A phenylalanine on a surface loop lies at the center of a nanobody's binding site on a plastocyanin/azurin family copper-binding protein from Hyphomicrobium. All structures and outcomes here are computed rather than measured, and real binding may differ.

Target sequence: MPKIKLSVVLVGLLQFALTAPTSAGEIARVTINQLAFSPSDIEAKVGDTVEWINGDFIDHTATAKTGEWDVTIVAGHSAQLRLTRAGSFSYFCRVHPNMTGTINVVAN

Starting nanobody, numbered sequentially rather than by an antibody scheme: QVQLQESGGGSVQAGGSLKLSCAASGRTSSTYNMGWFRQAPGQDREFVATIYWSGNTYYADSVKGRFTISRDNAKNTGYLQMNSLKPEDTAVYYCAAAQLLSGSTVRFEHYWGQGTQVTVSS

This is the structural model for those sequences.
């Protein structure tokens, strides 16, 4: 009965290769044009990165309403934020408060 | 690739008017936004106005009510009408364009003109 050889399979099945691939989360891209975030509402996972791409000729910020982050996006440049915590985060531009968005971050 | 060429700069007395033009050439088959900047000697380049592909506009506070940005998409040309000019408006004026490029990564590409001198005498 070859049942003992399955112990070898279990060692091979330690499945370290099955660990969640958190090293390279997805990049969610938000463009800035006409004093607006596009898309204005996004969903992401813990470990993902948001990239804001500023196509306006003026600087903007993406500032979390509850204060978790404040990202400056210089005119004609991009800026990134690694998402480390699950939650629903409303944000705005400090210079243009009606310029708003939401990032919904789900757990892995 | 977009090339920008400004024209219409010159010298005027305070209270006068000038109209700047910015002709765009090259790859103009996709949408782009146009803007004007200015730089006085010893100063950083300063935003003046933008006109979006939609036709919406946005102005720096220092020029609101005096300057009007417009565009003629058929001619690929933007304009800056400058009225009630002041000595403080003396600067090199630069046209800019921002074009959305799509590919494996979404990005804006920015282009600049060579600049045109505006001098306002008291």
């Amino acid at each position: 009965m070859p049942k003992i050889k399955l112990s070898v399979v279990l060692v091979g099945l330690l499945q370290f290769a099955l660990t969640a691939p958190t090293s390279a989360g997805e990049i969610a891209r938000v463009t800035i044009n006409q004093l607006a975030f596009s898309p204005s509402d996004i969903e992401a996972k813990v470990g993902d990165t948001v990239e804001w791409i500023n196509g306006d000729f003026i600087d903007h910020t993406a500032t979390a309403k509850t204060g978790e982050w404040d990202v400056t996006i210089v005119a004609g440049h991009s800026a990134q934020l690694r998402l480390t915590r699950a939650g629903s985060f409303s944000y705005f531009c400090r210079v243009h408060p009606n310029m708003t968005g939401t990032i919904n971050v789900v757990a892995n | 690739q977009v090339q920008l060429q400004e024209s219409g700069g010159g010298s005027v007395q305070a209270g006068g008017s000038l109209k700047l033009s910015c002709a765009a050439s090259g790859r103009t088959s996709s949408t782009y936004n146009m803007g004007w900047f200015r730089q006085a000697p010893g100063q950083d380049r300063e935003f003046v106005a933008t006109i979006y592909w939609s036709g919406n506009t946005y102005y720096a506070d220092s020029v609101k009510g005096r300057f009007t940005i417009s565009r003629d998409n058929a001619k690929n040309t933007g304009y800056l009408q400058m009225n009630s000019l002041k000595p403080e408006d003396t600067a090199v004026y630069y046209c800019a364009a921002a074009q959305l490029l799509s590919g494996s990564t979404v990005r804006f590409e920015h282009y600049w003109g060579q600049g045109t001198q505006v001098t306002v005498s008291s």

That phenylalanine, target Phe57, is enclosed by binder Phe37 and Phe47 from the framework and Ala96, Ala98 and His110 from CDR3. Alongside it, CDR2 hydrogen-bonds to target Gln34, Asp56 and His96. Every edit is made to the binder, and each mutant is built on and compared with the best design so far.

The first mutant is Met34→Phe + Phe108→His. Met34 in CDR1 grazes target Phe57, while Phe108 in CDR3 rests against target Thr31, Asn33 and Gly55. After these edits, the binder is predicted to bind more loosely. No reliable pose emerges. A smaller, more polar ring at 108 may cover the target's strand less well, or the bulk at 34 may disturb the nanobody core.

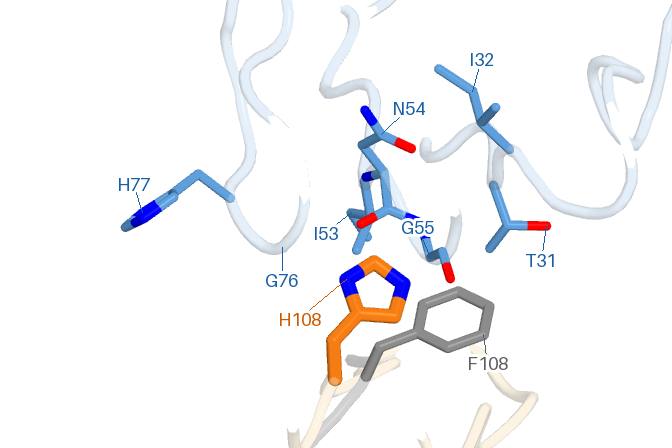
Phe108→His near target Thr31, Ile53 and Gly55, with the old side chain gray, the new one orange and target residues blue. Each close-up shows one of several predicted models, with close polar atoms joined by dashes; the discussion ignores those that don't recur across predictions.

Thr50→Ala shortens a CDR2 residue at the edge of target Phe57. Upon this edit, the complex is expected to form far less readily. Its geometry becomes uncertain, and so slight a contact hardly explains the loss. Threonine's branched, hydroxyl-bearing side chain may help shape the pocket.

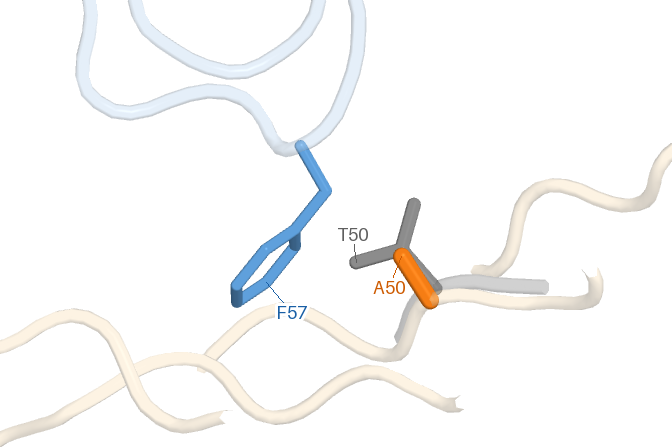
Thr50→Ala beside target Phe57.

Next comes Thr50→Leu + Ser54→Gln + Ala98→Lys + Thr105→Glu. Thr50 borders target Phe57 and Ala98 lies against it, Ser54 hydrogen-bonds to target Gln34, and Thr105 in CDR3 brushes target Arg29. With these edits in place, the modelled binder falls far short of the starting design. It cannot be placed with confidence. A long, charged lysine seems ill suited to a snug hydrophobic pocket, although any of the four edits could contribute.

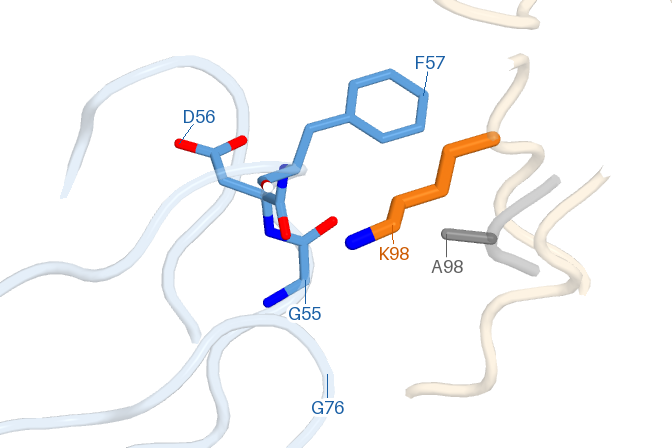
Ala98→Lys near target Gly55, Asp56, Phe57 and Gly76.

Phe108→Tyr adds a hydroxyl to the ring lying over target Thr31, Asn33 and Gly55. For predicted binding, the edit is beneficial, and it is carried forward. Tyr108 retains the contacts with Thr31 and Gly55 but not Asn33, and binder Val106 now meets target Ile53. Tyrosine plausibly preserves broad aromatic packing while better suiting this rather polar surface.

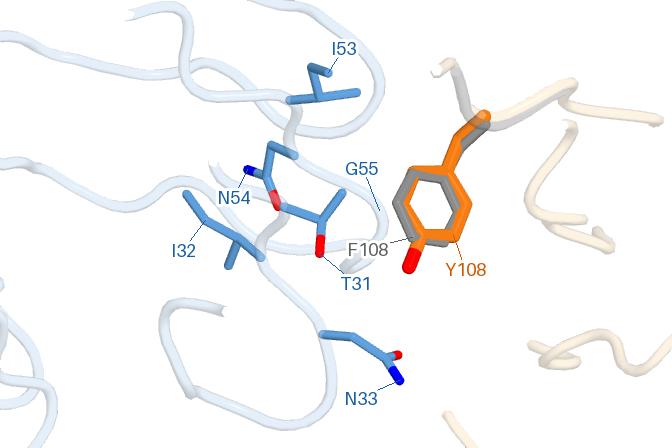
Phe108→Tyr with target Thr31, Asn33, Ile53 and Gly55.

The Tyr108 design then receives Gly35→Trp + Asn56→Gln + Val106→Tyr + His110→Phe. Gly35 in CDR1 skirts target Phe57, Asn56 in CDR2 hydrogen-bonds to target Gln34, Val106 contacts target Ile53, and His110 lies against target Phe57 and Gly76. The combination is computed to be very harmful to binding. No dependable pose remains. Tryptophan in place of glycine could crowd the space for Phe57, but its effect is not isolated.

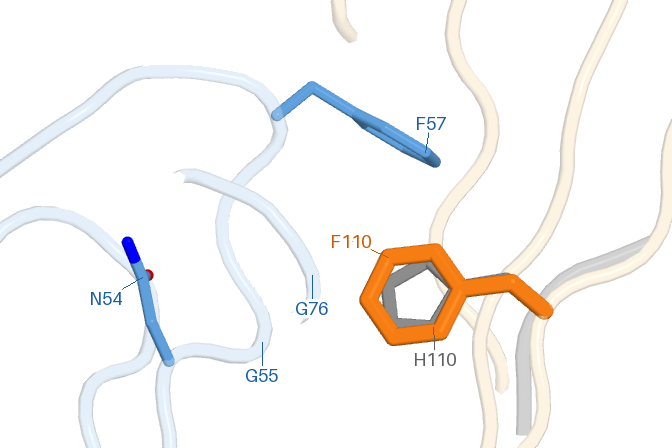
His110→Phe, overlaid on the earlier design's pose, near target Gly55, Phe57 and Gly76.

Another mutant combines Asn33→Ile + Thr105→Val + Val106→Ser + His110→Phe. Binder Asn33 in CDR1 hydrogen-bonds to the target's own Asn33, while the three CDR3 residues respectively graze target Arg29, contact Ile53, and cover Phe57 and Gly76. After these edits, much looser binding is predicted. The arrangement of the complex is unresolved. Isoleucine cannot supply the side-chain hydrogen bond and serine offers less nonpolar surface, either of which may matter.

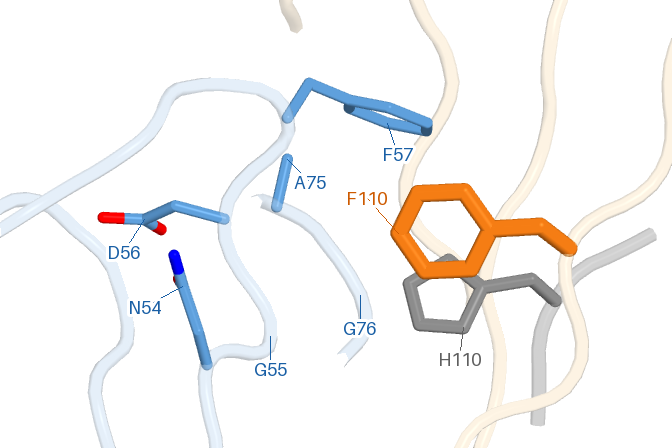
His110→Phe amid target Gly55, Phe57, Ala75 and Gly76.

Val106→Pro alters the CDR3 residue resting on target Ile53. Upon this edit, the modelled complex forms about as readily as before, and valine stays. Pro106 lies against target Arg29 and Thr31 instead, and binder Thr105 also settles against Arg29, suggesting an even exchange of contacts.

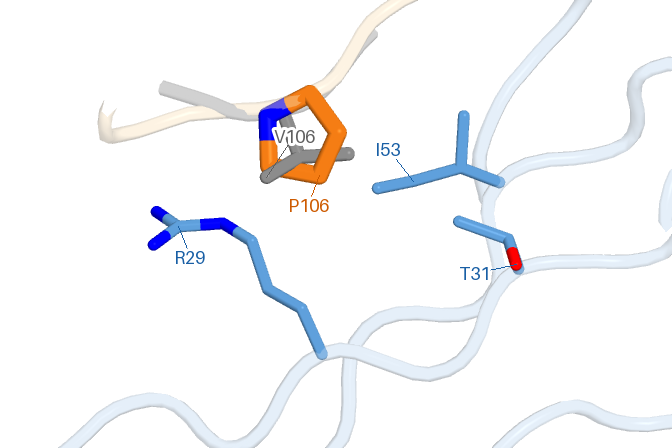
Val106→Pro with target Arg29, Thr31 and Ile53.

In Tyr52→Phe + Ala97→Ile, the original CDR2 tyrosine contacts target Gln34 and Asp56 and hydrogen-bonds to the latter, while Ala97 in CDR3 only just reaches target Phe57. With both edits in place, the binder is expected to substantially underperform the best design so far. Phe52 keeps the packing and adds target Leu35, Ile97 remains marginal, and binder Val106 gains target Thr31. However, the bond to Asp56 disappears, as does that between binder Asn56 and target Gln34. Added packing apparently cannot offset these polar losses, though bulk at 97 may also be responsible.

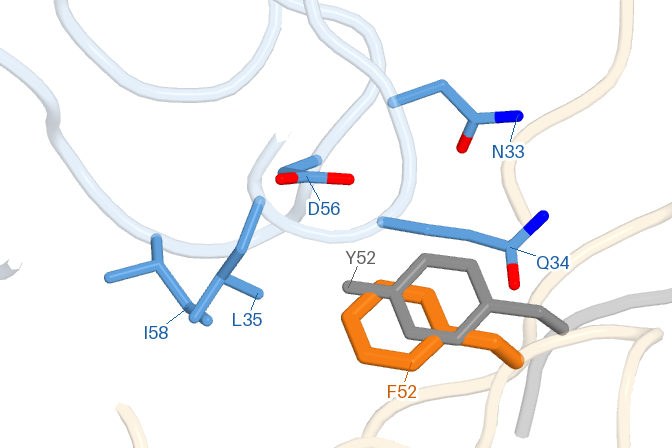
Tyr52→Phe beside target Gln34, Leu35 and Asp56.

Val106→Pro + His110→Phe pairs two CDR3 edits, where valine touches target Ile53 and histidine touches target Phe57 and Gly76. For binding to the target, the pair is predicted to be beneficial, and both join Tyr108 in the best design so far. Pro106 meets target Arg29, while Phe110 keeps histidine's partners and adds target Gly55. Since proline alone is neutral, the gain probably comes from the more hydrophobic ring against Phe57, at least in proline's company. The earlier losses involving Phe110 may therefore reflect the accompanying edits.

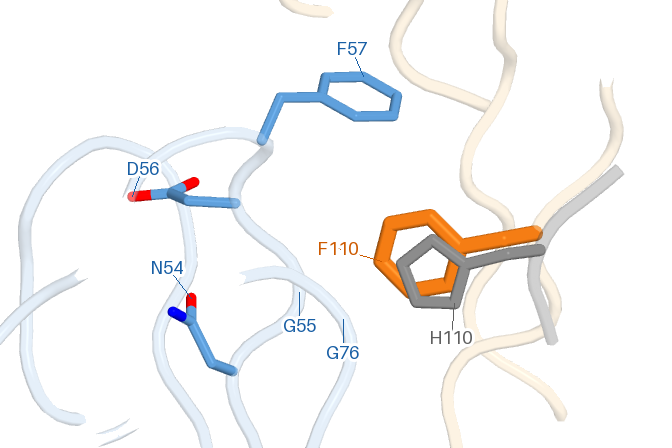
His110→Phe alongside target Gly55, Phe57 and Gly76.

The following mutant is Tyr58→Trp + Ala97→His. Tyr58 in CDR2 spans target Leu35, Ile58 and His96 and hydrogen-bonds to that histidine, while Ala97 borders target Phe57. These edits prove severely harmful to computed binding. No trustworthy pose is found. Tryptophan lacks tyrosine's hydroxyl and histidine may be too large for position 97, but the two effects cannot be separated.

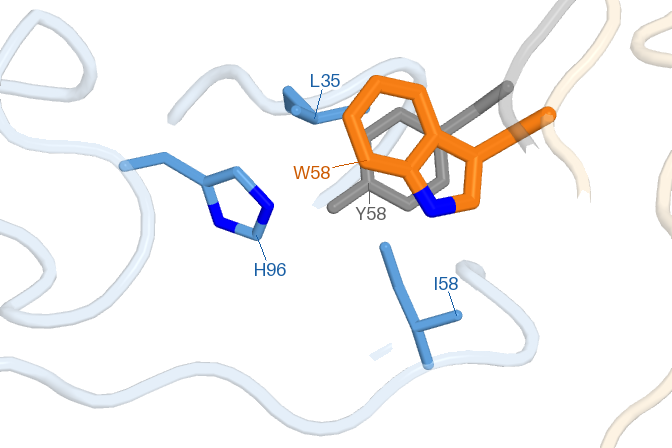
Tyr58→Trp with target Leu35, Ile58 and His96.

Ala97→Tyr changes only the alanine at the margin of target Phe57. After this edit, the binder is expected to bind far more loosely. Tyr97 still scarcely reaches Phe57, so the contacts do not explain the result. Every mutant enlarging this residue fares badly, suggesting that a small side chain is needed to seat the base of CDR3.

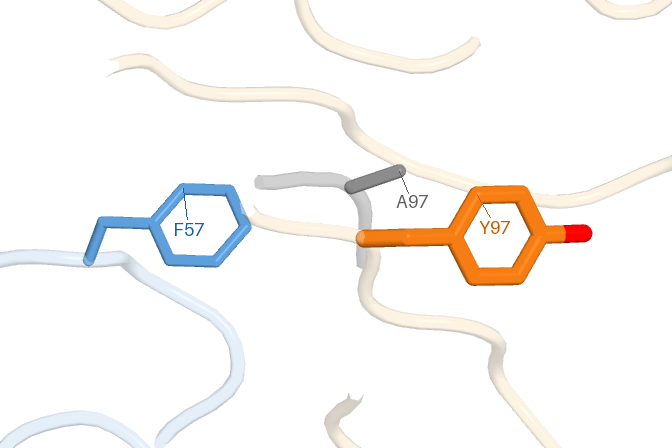
Ala97→Tyr near target Phe57.

Thr50→Leu + Thr105→Val replaces two threonines, the first grazing target Phe57 and the second now resting on target Arg29. Upon these edits, the complex is predicted to form much less readily. Leu50 makes fuller contact with Phe57 and Val105 stays on Arg29, but binder Pro106 loses that arginine. Together with the alanine result, this hints that position 50 needs threonine's size or polarity, although Val105 may share the blame.

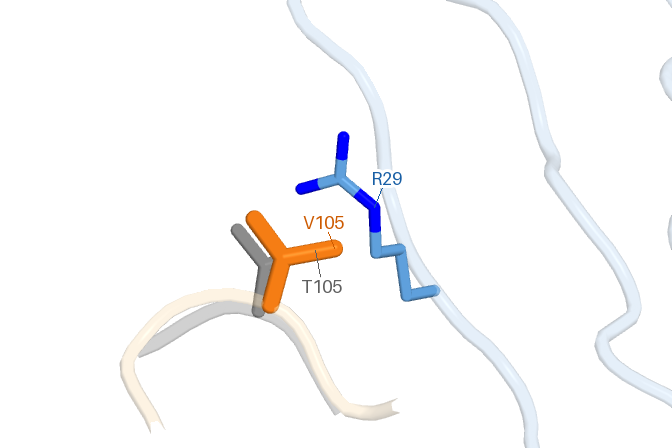
Thr105→Val beside target Arg29.

Thr28→Leu + Ser30→Gly + Asn56→Ser + Leu100→Tyr spans all three CDRs. Asn56 hydrogen-bonds to target Gln34, and the others have no persistent target contact. With these edits in place, the modelled binder outbinds the best design so far, and all four are kept. Ser56 preserves the bond and also nestles against Gln34, Tyr100 reaches target Thr31, and binder Phe110 gains target Ala75. Leu28 and Gly30 remain unengaged. A closer fit from the short serine and extra surface from the aromatic ring are plausible causes, though no single edit can be credited.

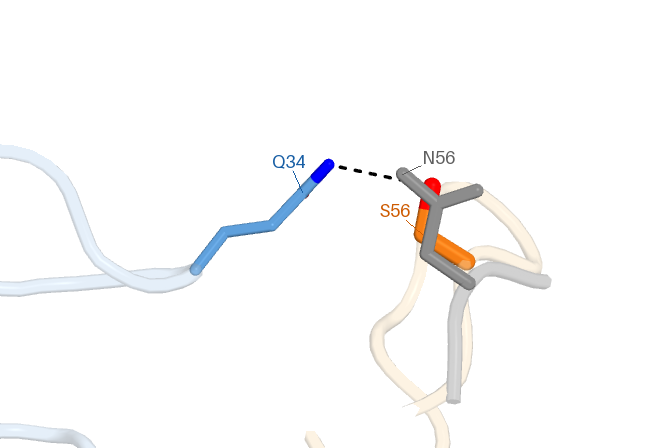
Asn56→Ser next to target Gln34.

Leu101→Ile changes a CDR3 residue that makes no lasting contact with the target. For predicted binding, the edit is essentially neutral, and it is not adopted. Isoleucine finds no partner either, so the shift in branching probably matters little.

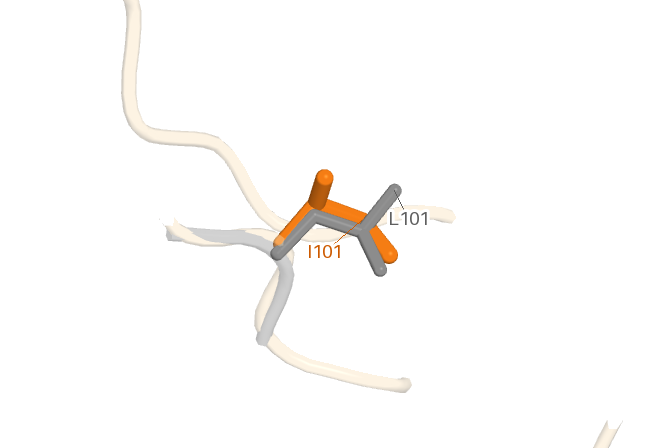
Leu101→Ile, with no target residue close enough to be drawn.

A further mutant carries Tyr58→Val + Tyr100→Glu + Ser104→Tyr + Phe110→Trp. Tyr58 covers target Leu35 and Ile58 and hydrogen-bonds to His96, Tyr100 touches target Thr31, and Ser104 in CDR3 brushes target Arg29. Phe110 lies across target Gly55, Phe57, Ala75 and Gly76. The set is computed to harm binding. Val58 loses the bond and most of the packing, Glu100 and Tyr104 have no stable partners, and Trp110 gives up Gly55. Binder Thr105 takes up Arg29 as Pro106 moves from it to Thr31. Lost aromatic contacts at 58 and 100 offer a likely but unproven explanation.

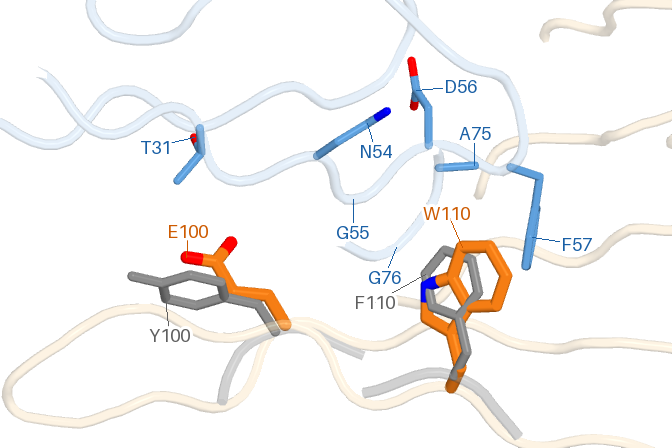
Phe110→Trp + Tyr100→Glu with target Thr31, Gly55, Phe57, Ala75 and Gly76.

Thr105→Ser removes a methyl group from a residue that has no consistent target contact in the best design so far. After this edit, the binder is expected to bind much as before, and threonine is retained. Serine is likewise unengaged, suggesting that the methyl contributes little.

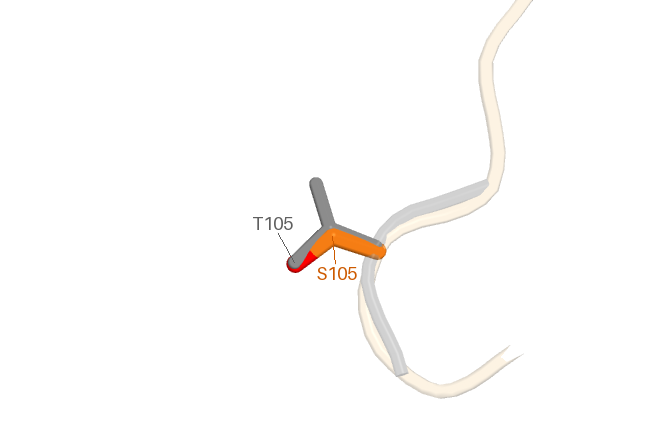
Thr105→Ser, with no target residue near enough to show.

The best design overall carries Thr28→Leu + Ser30→Gly + Asn56→Ser + Leu100→Tyr + Val106→Pro + Phe108→Tyr + His110→Phe. It is predicted to bind far better than the starting nanobody, with a confidently modelled interface.

Final sequence: QVQLQESGGGSVQAGGSLKLSCAASGRLSGTYNMGWFRQAPGQDREFVATIYWSGSTYYADSVKGRFTISRDNAKNTGYLQMNSLKPEDTAVYYCAAAQYLSGSTPRYEFYWGQGTQVTVSS

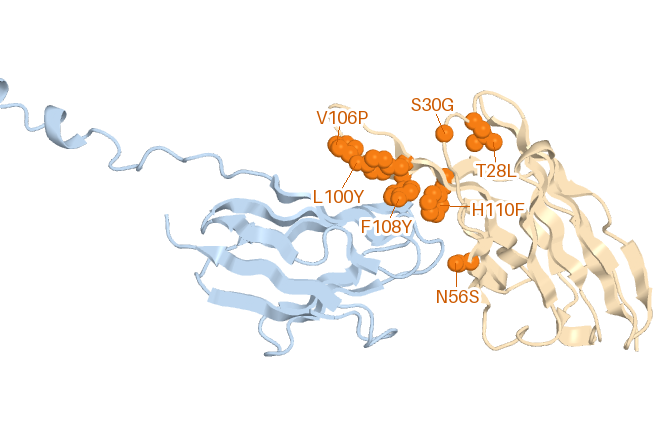
The whole final complex, with the target pale blue, the binder pale orange and side chains that differ from the start as orange spheres.

Against this target, the predictions favor a hydrophobic pocket for target Phe57, built from binder Phe37, Phe47 and Phe110 with small alanines at 96 and 98. Beside it they favor a polar rim: binder Asn33 bonded to target Asn33, Tyr52 to target Asp56, Ser54 and Ser56 to target Gln34, and Tyr58 to target His96. In CDR3, Tyr100, Pro106 and Tyr108 extend the packing over target Thr31, Arg29 and Gly55, respectively, while isoleucine at 101 and serine at 105 are tolerated. The predictions argue most directly against shrinking binder Thr50 or enlarging Ala97. Less certainly, since the evidence comes from combined edits, they also discourage leucine at 50, bulk or charge at 34, 35 and 98, and removal of the rim's hydrogen-bonding groups.